# Varying a nanobody against a Sphingomonadales cold-shock domain protein

A tryptophan on a β-strand, with several lysines and arginines around it, was the landmark of this binding site. The target was a cold-shock domain (CSD)-containing protein from Sphingomonadales, possibly just one domain of it, and the binder was a 126-residue nanobody.

Target sequence: MSHFGKIKWYNSGKGSGTILPEEGGDALPFRKSDLQQEGQEPKSDQRYSYETSEVDGGKKRAVNLRQQGESQTVEEQARAQQG

Starting nanobody: QVQLVESGGGLVQPGGSLRLSCAASGFSFASGDIPEMGWFRQAPGQGLEAVAAIDLLFGDIYYADSVKGRFTISRDNSKNTLYLQMNSLRAEDTAVYYCAAAGPDSPPFSEDYDYWGQGTLVTVSS

Backbone model:
């Protein structure tokens, strides 16, 4: 089931960040490898869809992250390629 | 406000052991607000040296080559406390040891951690 959240922070040097669920609760950690849009660097307050995954010890993390609402990155690239 | 308070330093003979503790307040290890913590040290007349670090989000651990196999970084989320177990201590381990925390915007490999404890002195001498 897809969820939605806003990036709390992301650091490309660390290869990780956290996303704050719109439905509330604690921010969820995510790795760079779970960003589905290659070359995309999340910025604070950007809206992403994600899925939750449970790992050893029962901790939750966000996986399958995709930028939402501001799909202009993909659309801007498409427009640039057409122009 | 983030506060870090180290304890456990002291005088120890070569080959001995000490455990350093760093009690954290102003954030929770589980919150993700502080993604990285570490131990640094500064010997007399020397620059600051990173000793060990831990990623609080995923648990990845890093050690300086000089301490691998002898030092162990760990944490207890329920006590909001970071530890450094130091075994097989040598004279060159003599230093002031600092607990530090890096916020989300800090570079991952710099001495530019955002929050620092006061330091605890470890002296390894016969």
């Amino acid at each position: 089931m897809s969820h939605f959240g806003k990036i709390k922070w992301y650091n490309s040097g660390k290869g990780s960040g956290t996303i704050l669920p719109e439905e509330g609760g604690d921010a969820l950690p995510f790795r760079k490898s779970d960003l589905q849009q290659e070359g995309q660097e999340p910025k604070s307050d950007q809206r992403y869809s994600y899925e939750t995954s449970e790992v050893d010890g029962g901790k939750k993390r966000a996986v399958n992250l995709r930028q939402q609402g501001e799909s202009q990155t993909v659309e801007e690239q498409a427009r640039a390629q057409q122009g | 406000q983030v506060q870090l308070v180290e304890s456990g330093g002291g005088l120890v003979q070569p080959g001995g052991s000490l455990r350093l503790s760093c009690a954290a307040s102003g954030f929770s290890f589980a919150s993700g607000d502080i993604p990285e913590m570490g131990w640094f040290r500064q010997a007399p007349g020397q620059g600051l040296e990173a000793v060990a670090a831990i990623d609080l989000l995923f648990g990845d651990i890093y050690y300086a080559d000089s301490v691998k196999g002898r030092f162990t970084i760990s944490r207890d989320n329920s006590k909001n406390t970071l530890y450094l177990q130091m075994n097989s201590l040598r004279a060159e381990d003599t230093a002031v040891y600092y607990c530090a925390a890096a916020g989300p915007d800090s570079p991952p490999f710099s001495e530019d951690y955002d929050y620092w404890g006061q330091g605890t002195l470890v002296t390894v001498s016969s």

All structures and outcomes were computed rather than measured, so read every binding effect as a prediction. Numbering is sequential along each chain and follows no antibody scheme.

In the starting model, that tryptophan, target Trp9, lay against the binder's Pro35 (CDR1), Leu57 (CDR2) and Pro104 (CDR3). Binder Asp33, Glu36 and Asp60 formed salt bridges with target Lys8, Lys14 and Arg31, respectively. Each step made replacements in the baseline, meaning the best nanobody so far.

## 1. Phe58→Gln/Pro104→His

Binder Phe58 in CDR2 rested on target Ser16, Pro29, Phe30 and Arg31, while Pro104 met the target's Trp9 and made a backbone hydrogen bond to its Asn11. When these replacements were applied, binding was predicted to weaken, and the baseline stayed.

The variant could not be placed reliably. Swapping two nonpolar rings for more polar side chains may have cost packing, but their effects could not be separated.

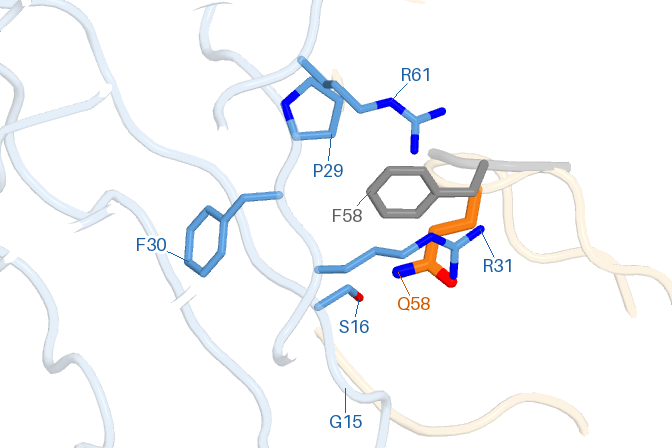
Phe58→Gln overlaid on the earlier pose, with the old side chain gray, the new one orange, and target residues including Pro29, Phe30 and Arg31 blue. In every panel, a dashed line is a polar contact in that particular model; the text follows the consensus of the predictions, so the two can differ.

## 2. Pro107→Thr

Pro107 in CDR3 only grazed target Lys14. For the threonine variant, the modelled interface bound about as well as before, so proline was kept.

Threonine found no lasting contact, suggesting that this position contributed little directly and that the loop could manage without proline's rigidity here.

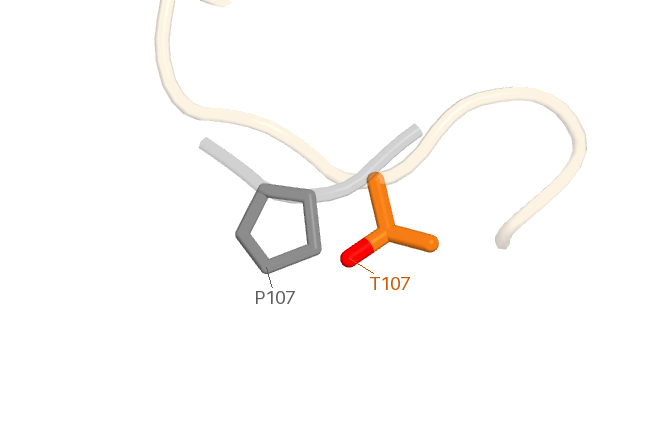
Pro107→Thr, with no target residue near enough to draw.

## 3. Pro35→Leu/Leu57→Asp/Phe58→Met/Pro108→Gln

Binder Pro35 touched target Trp9 and Lys14, and Leu57 touched target Trp9, Thr18 and Pro29. Phe58 covered the patch around target Phe30, and Pro108 in CDR3 lay against target Gly13 and Lys14. With all four replacements introduced, the prediction was looser binding, and none was retained.

No dependable pose emerged. Putting a charged aspartate where leucine had met largely nonpolar surface was one plausible cost among several.

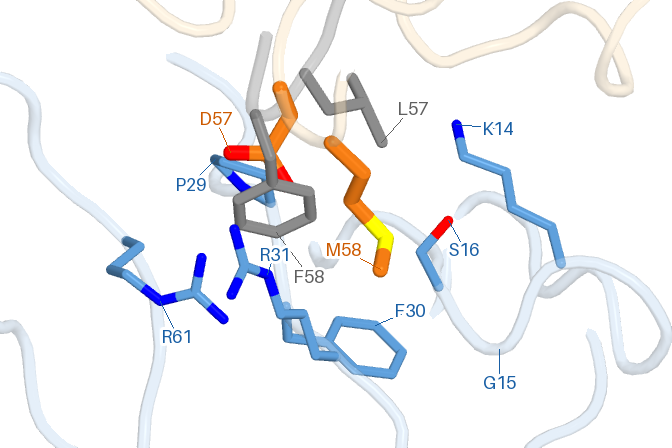
Phe58→Met and Leu57→Asp near target Ser16, Pro29, Phe30 and Arg31.

## 4. Gly32→Tyr/Asp33→Gln/Leu57→Gln/Gly103→Tyr

In CDR1, Gly32 made a backbone hydrogen bond to target Trp9, and Asp33 paired with target Lys8. Leu57 sat on target Trp9, Thr18 and Pro29, while Gly103 in CDR3 brushed target Lys14. For this variant, predicted binding deteriorated, leaving the baseline in place.

The model settled on no clear arrangement. A salt bridge, a hydrophobic side chain and two flexible glycines had gone together, so no single replacement could be blamed.

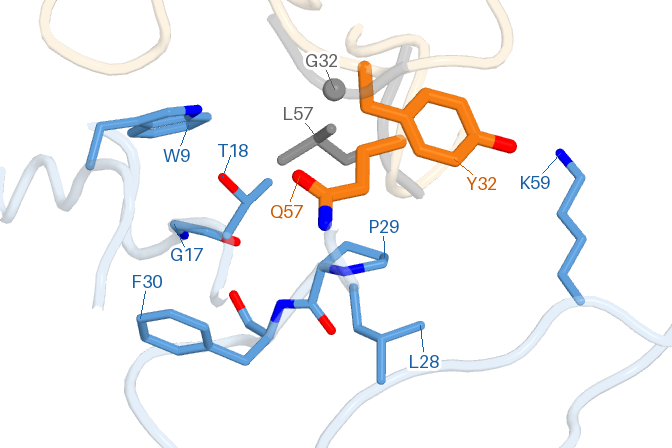
Leu57→Gln and Gly32→Tyr overlaid on the earlier pose, near target Trp9, Thr18 and Pro29.

## 5. Pro104→Trp/Pro108→Thr

Within CDR3, Pro104 contacted target Trp9 and Asn11, and Pro108 contacted target Gly13 and Lys14. In this variant, computed recognition of the target was better, and it became the baseline.

Trp104 spread across target Trp9, Asn11, Lys14, Ser16 and Gly17, keeping the backbone hydrogen bond to Asn11, whereas Thr108 only skimmed its neighbours. Target Trp9 gained a hydrogen bond from binder Asp33 but lost its bond to Gly32 and its packing with Pro35 and Leu57. The broad indole ring probably outweighed those losses, although it was not introduced alone.

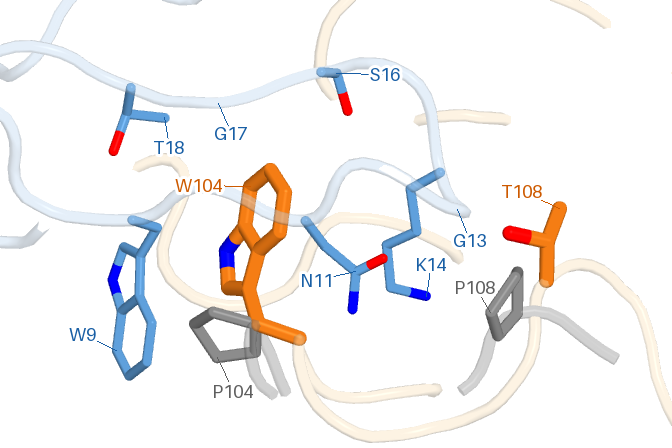
Pro104→Trp and Pro108→Thr with target Trp9, Asn11, Gly13, Lys14 and Ser16.

## 6. Gly32→Tyr

Binder Gly32 now made only glancing contact with target Trp9 and Thr18. When tyrosine was put there, binding was predicted to strengthen, and the replacement joined the baseline.

Tyr32 lay against target Thr18 and Pro29, and binder Trp104 now reached Thr18 too. Aromatic rings sit well against proline, so tyrosine likely filled underused space. The same replacement had been part of step 4, which shows how a losing combination can contain a change that helps in another setting.

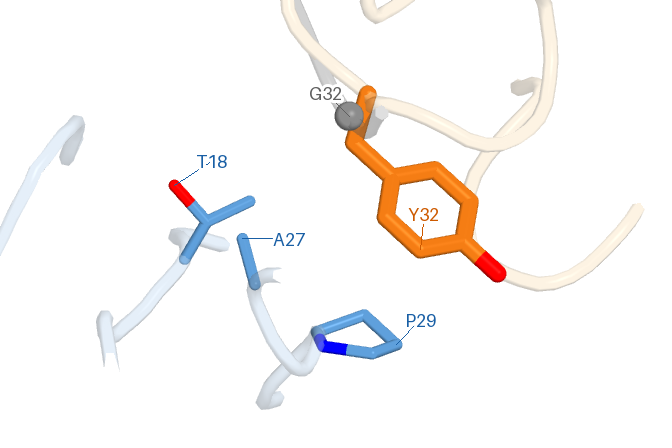
Gly32→Tyr beside target Thr18, Ala27 and Pro29.

## 7. Asp105→Glu/Glu111→Arg

In CDR3, Asp105 scarcely reached target Asn11, and Glu111 had no consistent partner. For this variant, the modelled interface bound much as before, and the baseline was unchanged.

Glu105 still only brushed target Asn11, and Arg111 engaged nothing steadily. Both positions seemed too peripheral for extra length or reversed charge to matter.

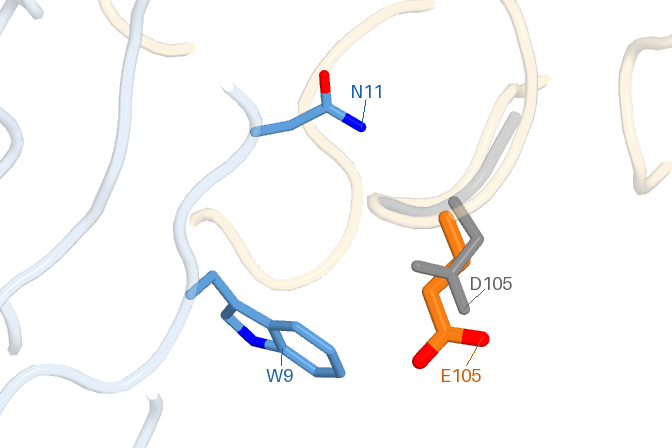
Asp105→Glu near target Trp9 and Asn11.

## 8. Glu111→Arg

Binder Glu111, which had no regular contact with the target, was next replaced alone. With arginine introduced, the prediction was roughly steady binding, so glutamate stayed.

Arg111 again found no partner. This made it unlikely that step 7 had concealed two opposing effects.

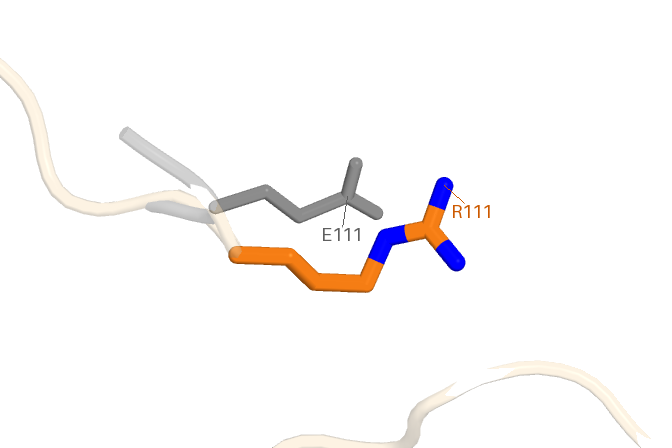
Glu111→Arg, with no target residue within drawing range.

## 9. Gly103→Val/Ser106→Thr

In CDR3, Gly103 lightly touched target Lys14, and Ser106 made a backbone hydrogen bond to that lysine. For this variant, predicted binding deteriorated sharply, and the pair was dropped.

There was no trustworthy pose to inspect. Both new residues were β-branched and could have restricted the loop's shape on either side of Trp104, but this step alone could not distinguish them.

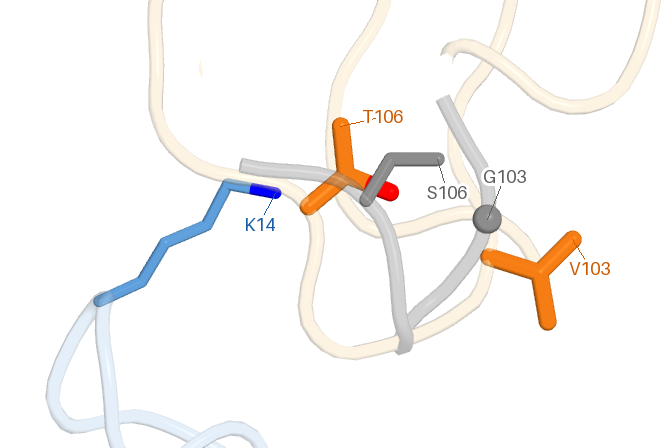
Ser106→Thr and Gly103→Val with target Lys14.

## 10. Tyr32→Ile/Phe58→Leu/Gly103→Val/Ser106→Pro

Binder Tyr32 covered target Thr18 and Pro29, and Phe58 covered target Pro29, Phe30, Arg31 and Arg61. Gly103 grazed target Lys14, to which Ser106 made its backbone bond. In this variant, computed recognition was far poorer, and the baseline held.

The complex could not be modelled with confidence. Losing two aromatic rings may have hurt, as may constraining CDR3, and Val103 was a shared suspect with step 9.

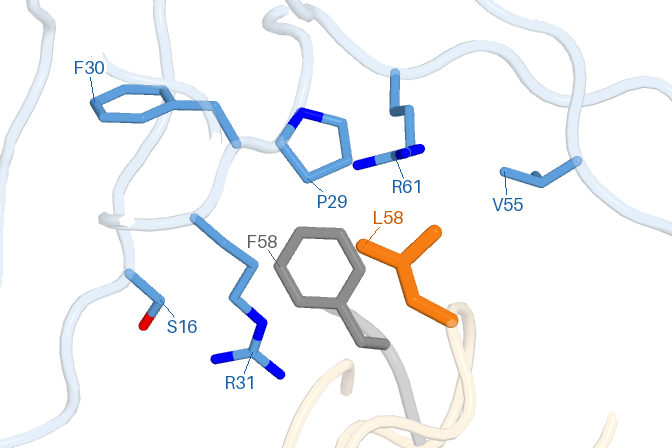
Phe58→Leu among target Pro29, Phe30, Arg31 and Arg61.

## 11. Asp33→Met/Trp104→Leu/Asp105→Thr/Pro107→Gln

Binder Asp33 bonded to target Lys8 and Trp9, while Trp104 lay across target Trp9, Tyr10, Lys14, Ser16, Gly17 and Thr18. Asp105 and Pro107 merely skimmed target Asn11 and Lys14, respectively. When these replacements were applied, binding was predicted to weaken greatly, and all were discarded.

No reliable placement was found. Since positions 105 and 107 had tolerated other changes, losing the Asp33 carboxylate and the Trp104 ring seemed the likelier cause.

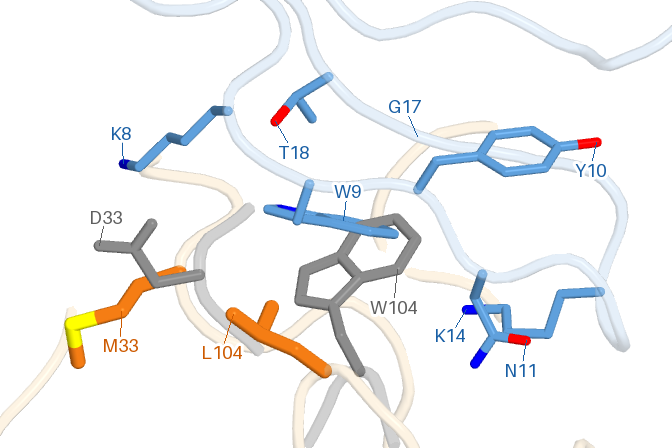
Trp104→Leu and Asp33→Met near target Lys8, Trp9, Tyr10 and Thr18.

## 12. Gly103→Gln

Binder Gly103 had just a marginal contact with target Lys14. For the glutamine variant, the modelled interface bound far worse, so glycine remained.

This single replacement was enough to leave the pose unresolved, which so slight a contact did not explain. Glycine probably allowed a backbone conformation or a close fit that positioned neighbouring Trp104. A need for glycine in this loop would also fit the earlier tyrosine and valine variants.

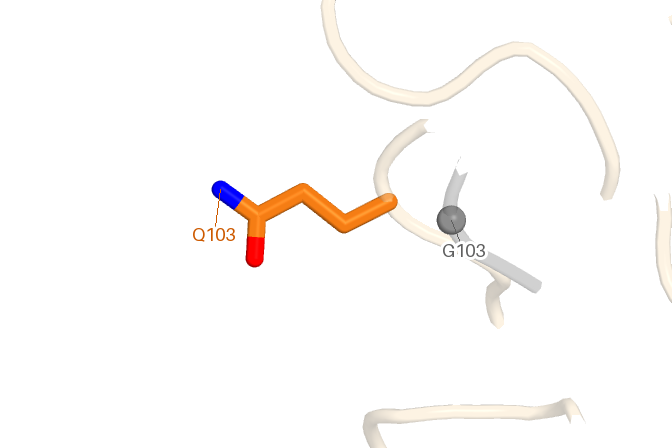
Gly103→Gln, with no target residue close enough to appear.

## 13. Ile61→Thr/Ala102→Leu/Ser106→Thr/Tyr113→Ala

Ile61 in CDR2 and Ala102 and Tyr113 in CDR3 had no persistent target contacts, while Ser106 made its backbone bond to target Lys14. With these four replacements introduced, the prediction was tighter binding, and all entered the baseline.

Thr106 kept that bond and the other three still had no steady partner, so the contacts did not explain the gain. An indirect effect on loop shape was possible. The tolerance of Thr106 here also pointed to Val103 as the main problem in step 9.

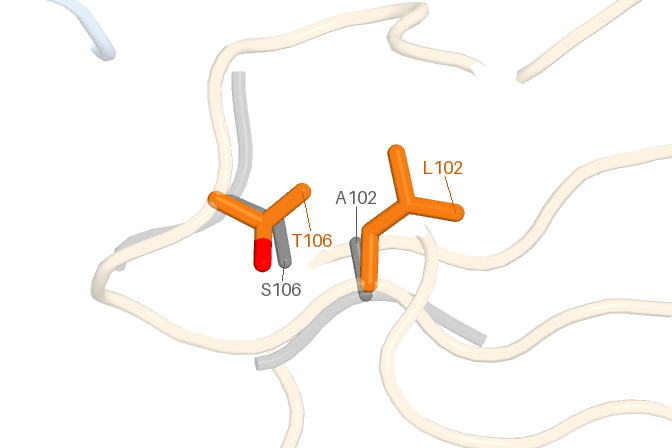
Ser106→Thr and Ala102→Leu, with no target residue near enough to show.

## 14. Asp33→Leu

Binder Asp33 formed a salt bridge with target Lys8 and a hydrogen bond with target Trp9. For the leucine variant, predicted binding deteriorated, and aspartate was kept.

Leu33 made no stable contact. Leucine branches much like aspartate, but its side chain has neither charge nor hydrogen-bonding atoms, so the loss most likely reflected those missing polar interactions.

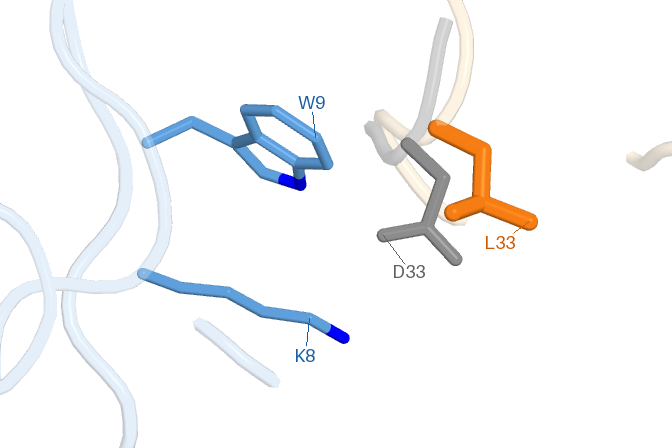
Asp33→Leu beside target Lys8 and Trp9.

## 15. Asp33→Pro/Gly103→Asn

Binder Asp33 linked CDR1 to target Lys8 and Trp9, and Gly103 sat at the edge of target Lys14. In this variant, computed recognition was much poorer, and neither replacement was carried forward.

The model gave no convincing pose. Each position had already proved sensitive alone, so the variant plausibly combined a lost salt bridge with a disturbed CDR3.

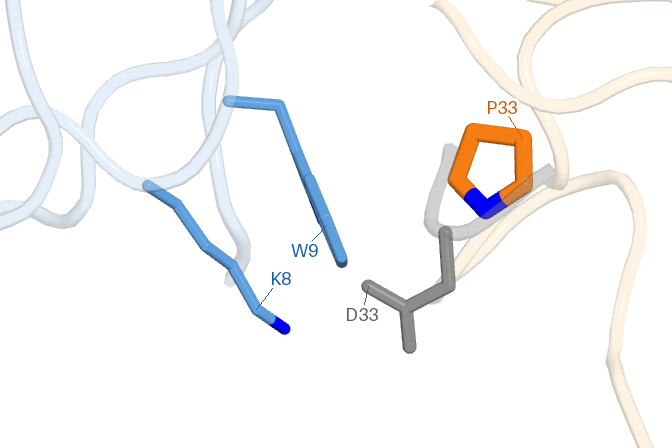
Asp33→Pro overlaid on the earlier pose, near target Lys8 and Trp9.

## 16. Tyr32→Gly/Trp104→Pro/Thr106→Ser/Thr108→Pro

This step restored four starting residues. Binder Tyr32 had rested on target Thr18 and Pro29, and Trp104 on the strands around target Trp9. Thr106 had bonded to target Lys14, which Thr108 brushed. When the reversions were applied, binding was predicted to weaken, and the baseline stood.

Gly32 hardly reached the target, and Pro104 kept only its packing on target Trp9 and backbone bond to Asn11. Binder Asp33 lost its hydrogen bond to Trp9. In exchange, binder Pro35, Leu57 and Pro108 recovered their early packing, Ser106 bonded to target Asn11 and Lys14, and framework Arg75 no longer sat near the like-charged target Lys59. Those gains apparently could not make up for the two aromatic rings.

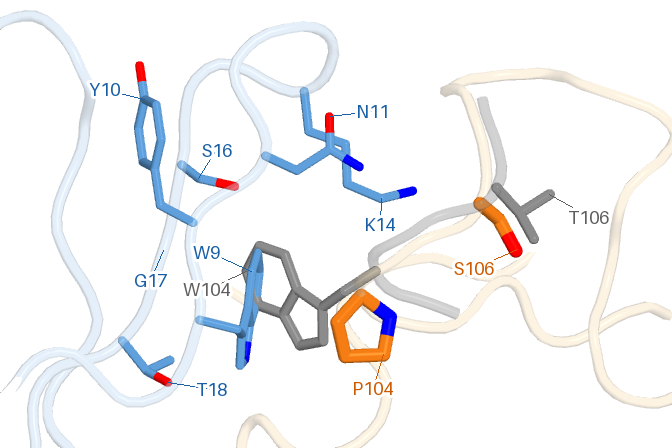
Trp104→Pro and Thr106→Ser with target Trp9, Asn11, Lys14 and Thr18.

## 17. Trp104→Asn/Thr108→Tyr

Binder Trp104 spanned the target surface between Trp9 and Thr18, whereas Thr108 just reached target Lys14. For this variant, the modelled interface bound far worse, and it was set aside.

Asn104 retained the backbone bond to target Asn11 but packed only against Trp9, and Tyr108 merely grazed target Gly13 and Lys14. Target Trp9 regained binder Pro35 and Leu57 while losing its bond to Asp33, and Thr106 added a backbone bond to target Asn11. The smaller residue at 104 probably left too much surface uncovered, and a ring at 108 did not substitute.

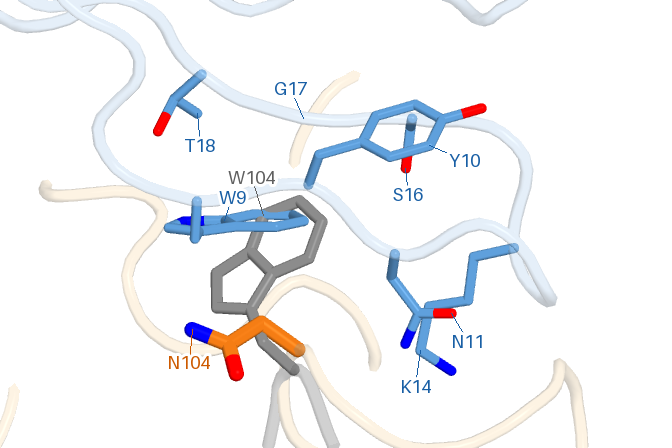
Trp104→Asn facing target Trp9, Tyr10, Asn11, Ser16 and Thr18.

## 18. Asp33→Leu/Trp104→His

Binder Asp33 held target Lys8 and Trp9, and Trp104 covered Trp9 and the adjoining strand surface. With both replacements introduced, the prediction was much looser binding, so the baseline was retained.

Leu33 again had no steady partner. His104 kept only the packing on target Trp9 and the backbone bond to Asn11, while binder Pro35 and Leu57 returned to Trp9. The drop exceeded that for Asp33→Leu alone, suggesting that histidine's smaller, more polar ring could not stand in for indole.

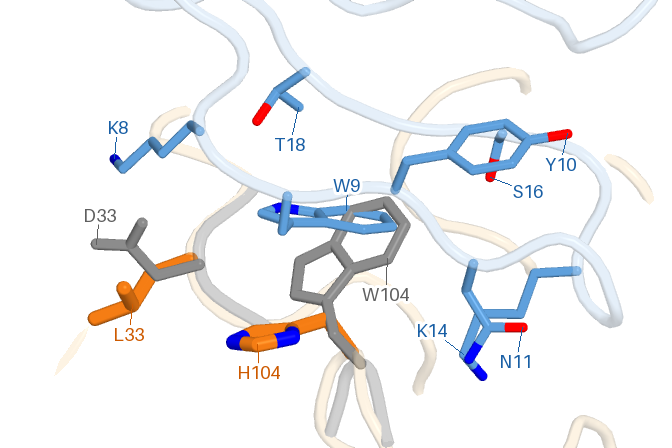
Trp104→His and Asp33→Leu near target Lys8, Trp9, Asn11 and Lys14.

## The resulting design and what the predictions favored

The best design was the baseline from step 13: QVQLVESGGGLVQPGGSLRLSCAASGFSFASYDIPEMGWFRQAPGQGLEAVAAIDLLFGDTYYADSVKGRFTISRDNSKNTLYLQMNSLRAEDTAVYYCAALGWDTPTFSEDADYWGQGTLVTVSS

It carried Gly32→Tyr/Ile61→Thr/Ala102→Leu/Pro104→Trp/Ser106→Thr/Pro108→Thr/Tyr113→Ala. Its predicted binding was far better than that of the starting nanobody, although confidence in the modelled interface was only moderate.

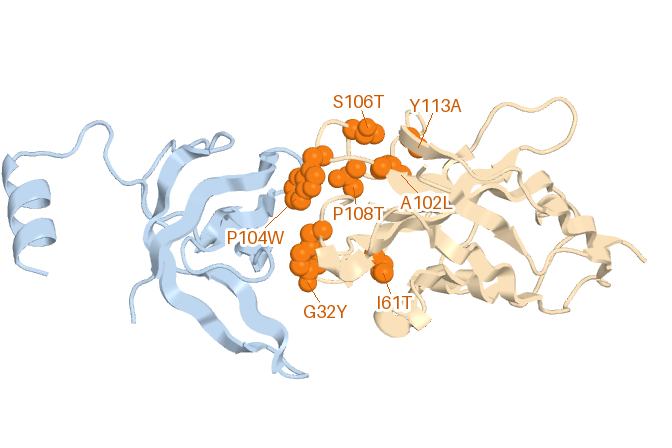
The whole final complex, with the target pale blue, the binder pale orange, and side chains that differ from the start as orange spheres.

The predictions favored broad aromatic coverage of the target's strands. That meant tryptophan at binder position 104, over target Trp9 and its neighbours, and tyrosine at 32, against target Thr18 and Pro29. Binder Leu57 and Phe58 supplied further nonpolar packing around target Pro29, though they were only ever replaced alongside other residues.

Around this core, the models favored acidic side chains facing the target's basic ones. The evidence was best for binder Asp33 with target Lys8, since the salt bridges from Glu36 and Asp60 persisted but went untested. Either serine or threonine at binder position 106 supported the backbone bond to target Lys14, and positions 105, 107 and 111 each tolerated a replacement without benefit.

The changes to avoid, on these predictions, were a smaller side chain at 104, a nonpolar residue in place of Asp33, and a side chain at 103, where glycine hardly met the target yet every variant lacking it fared worse.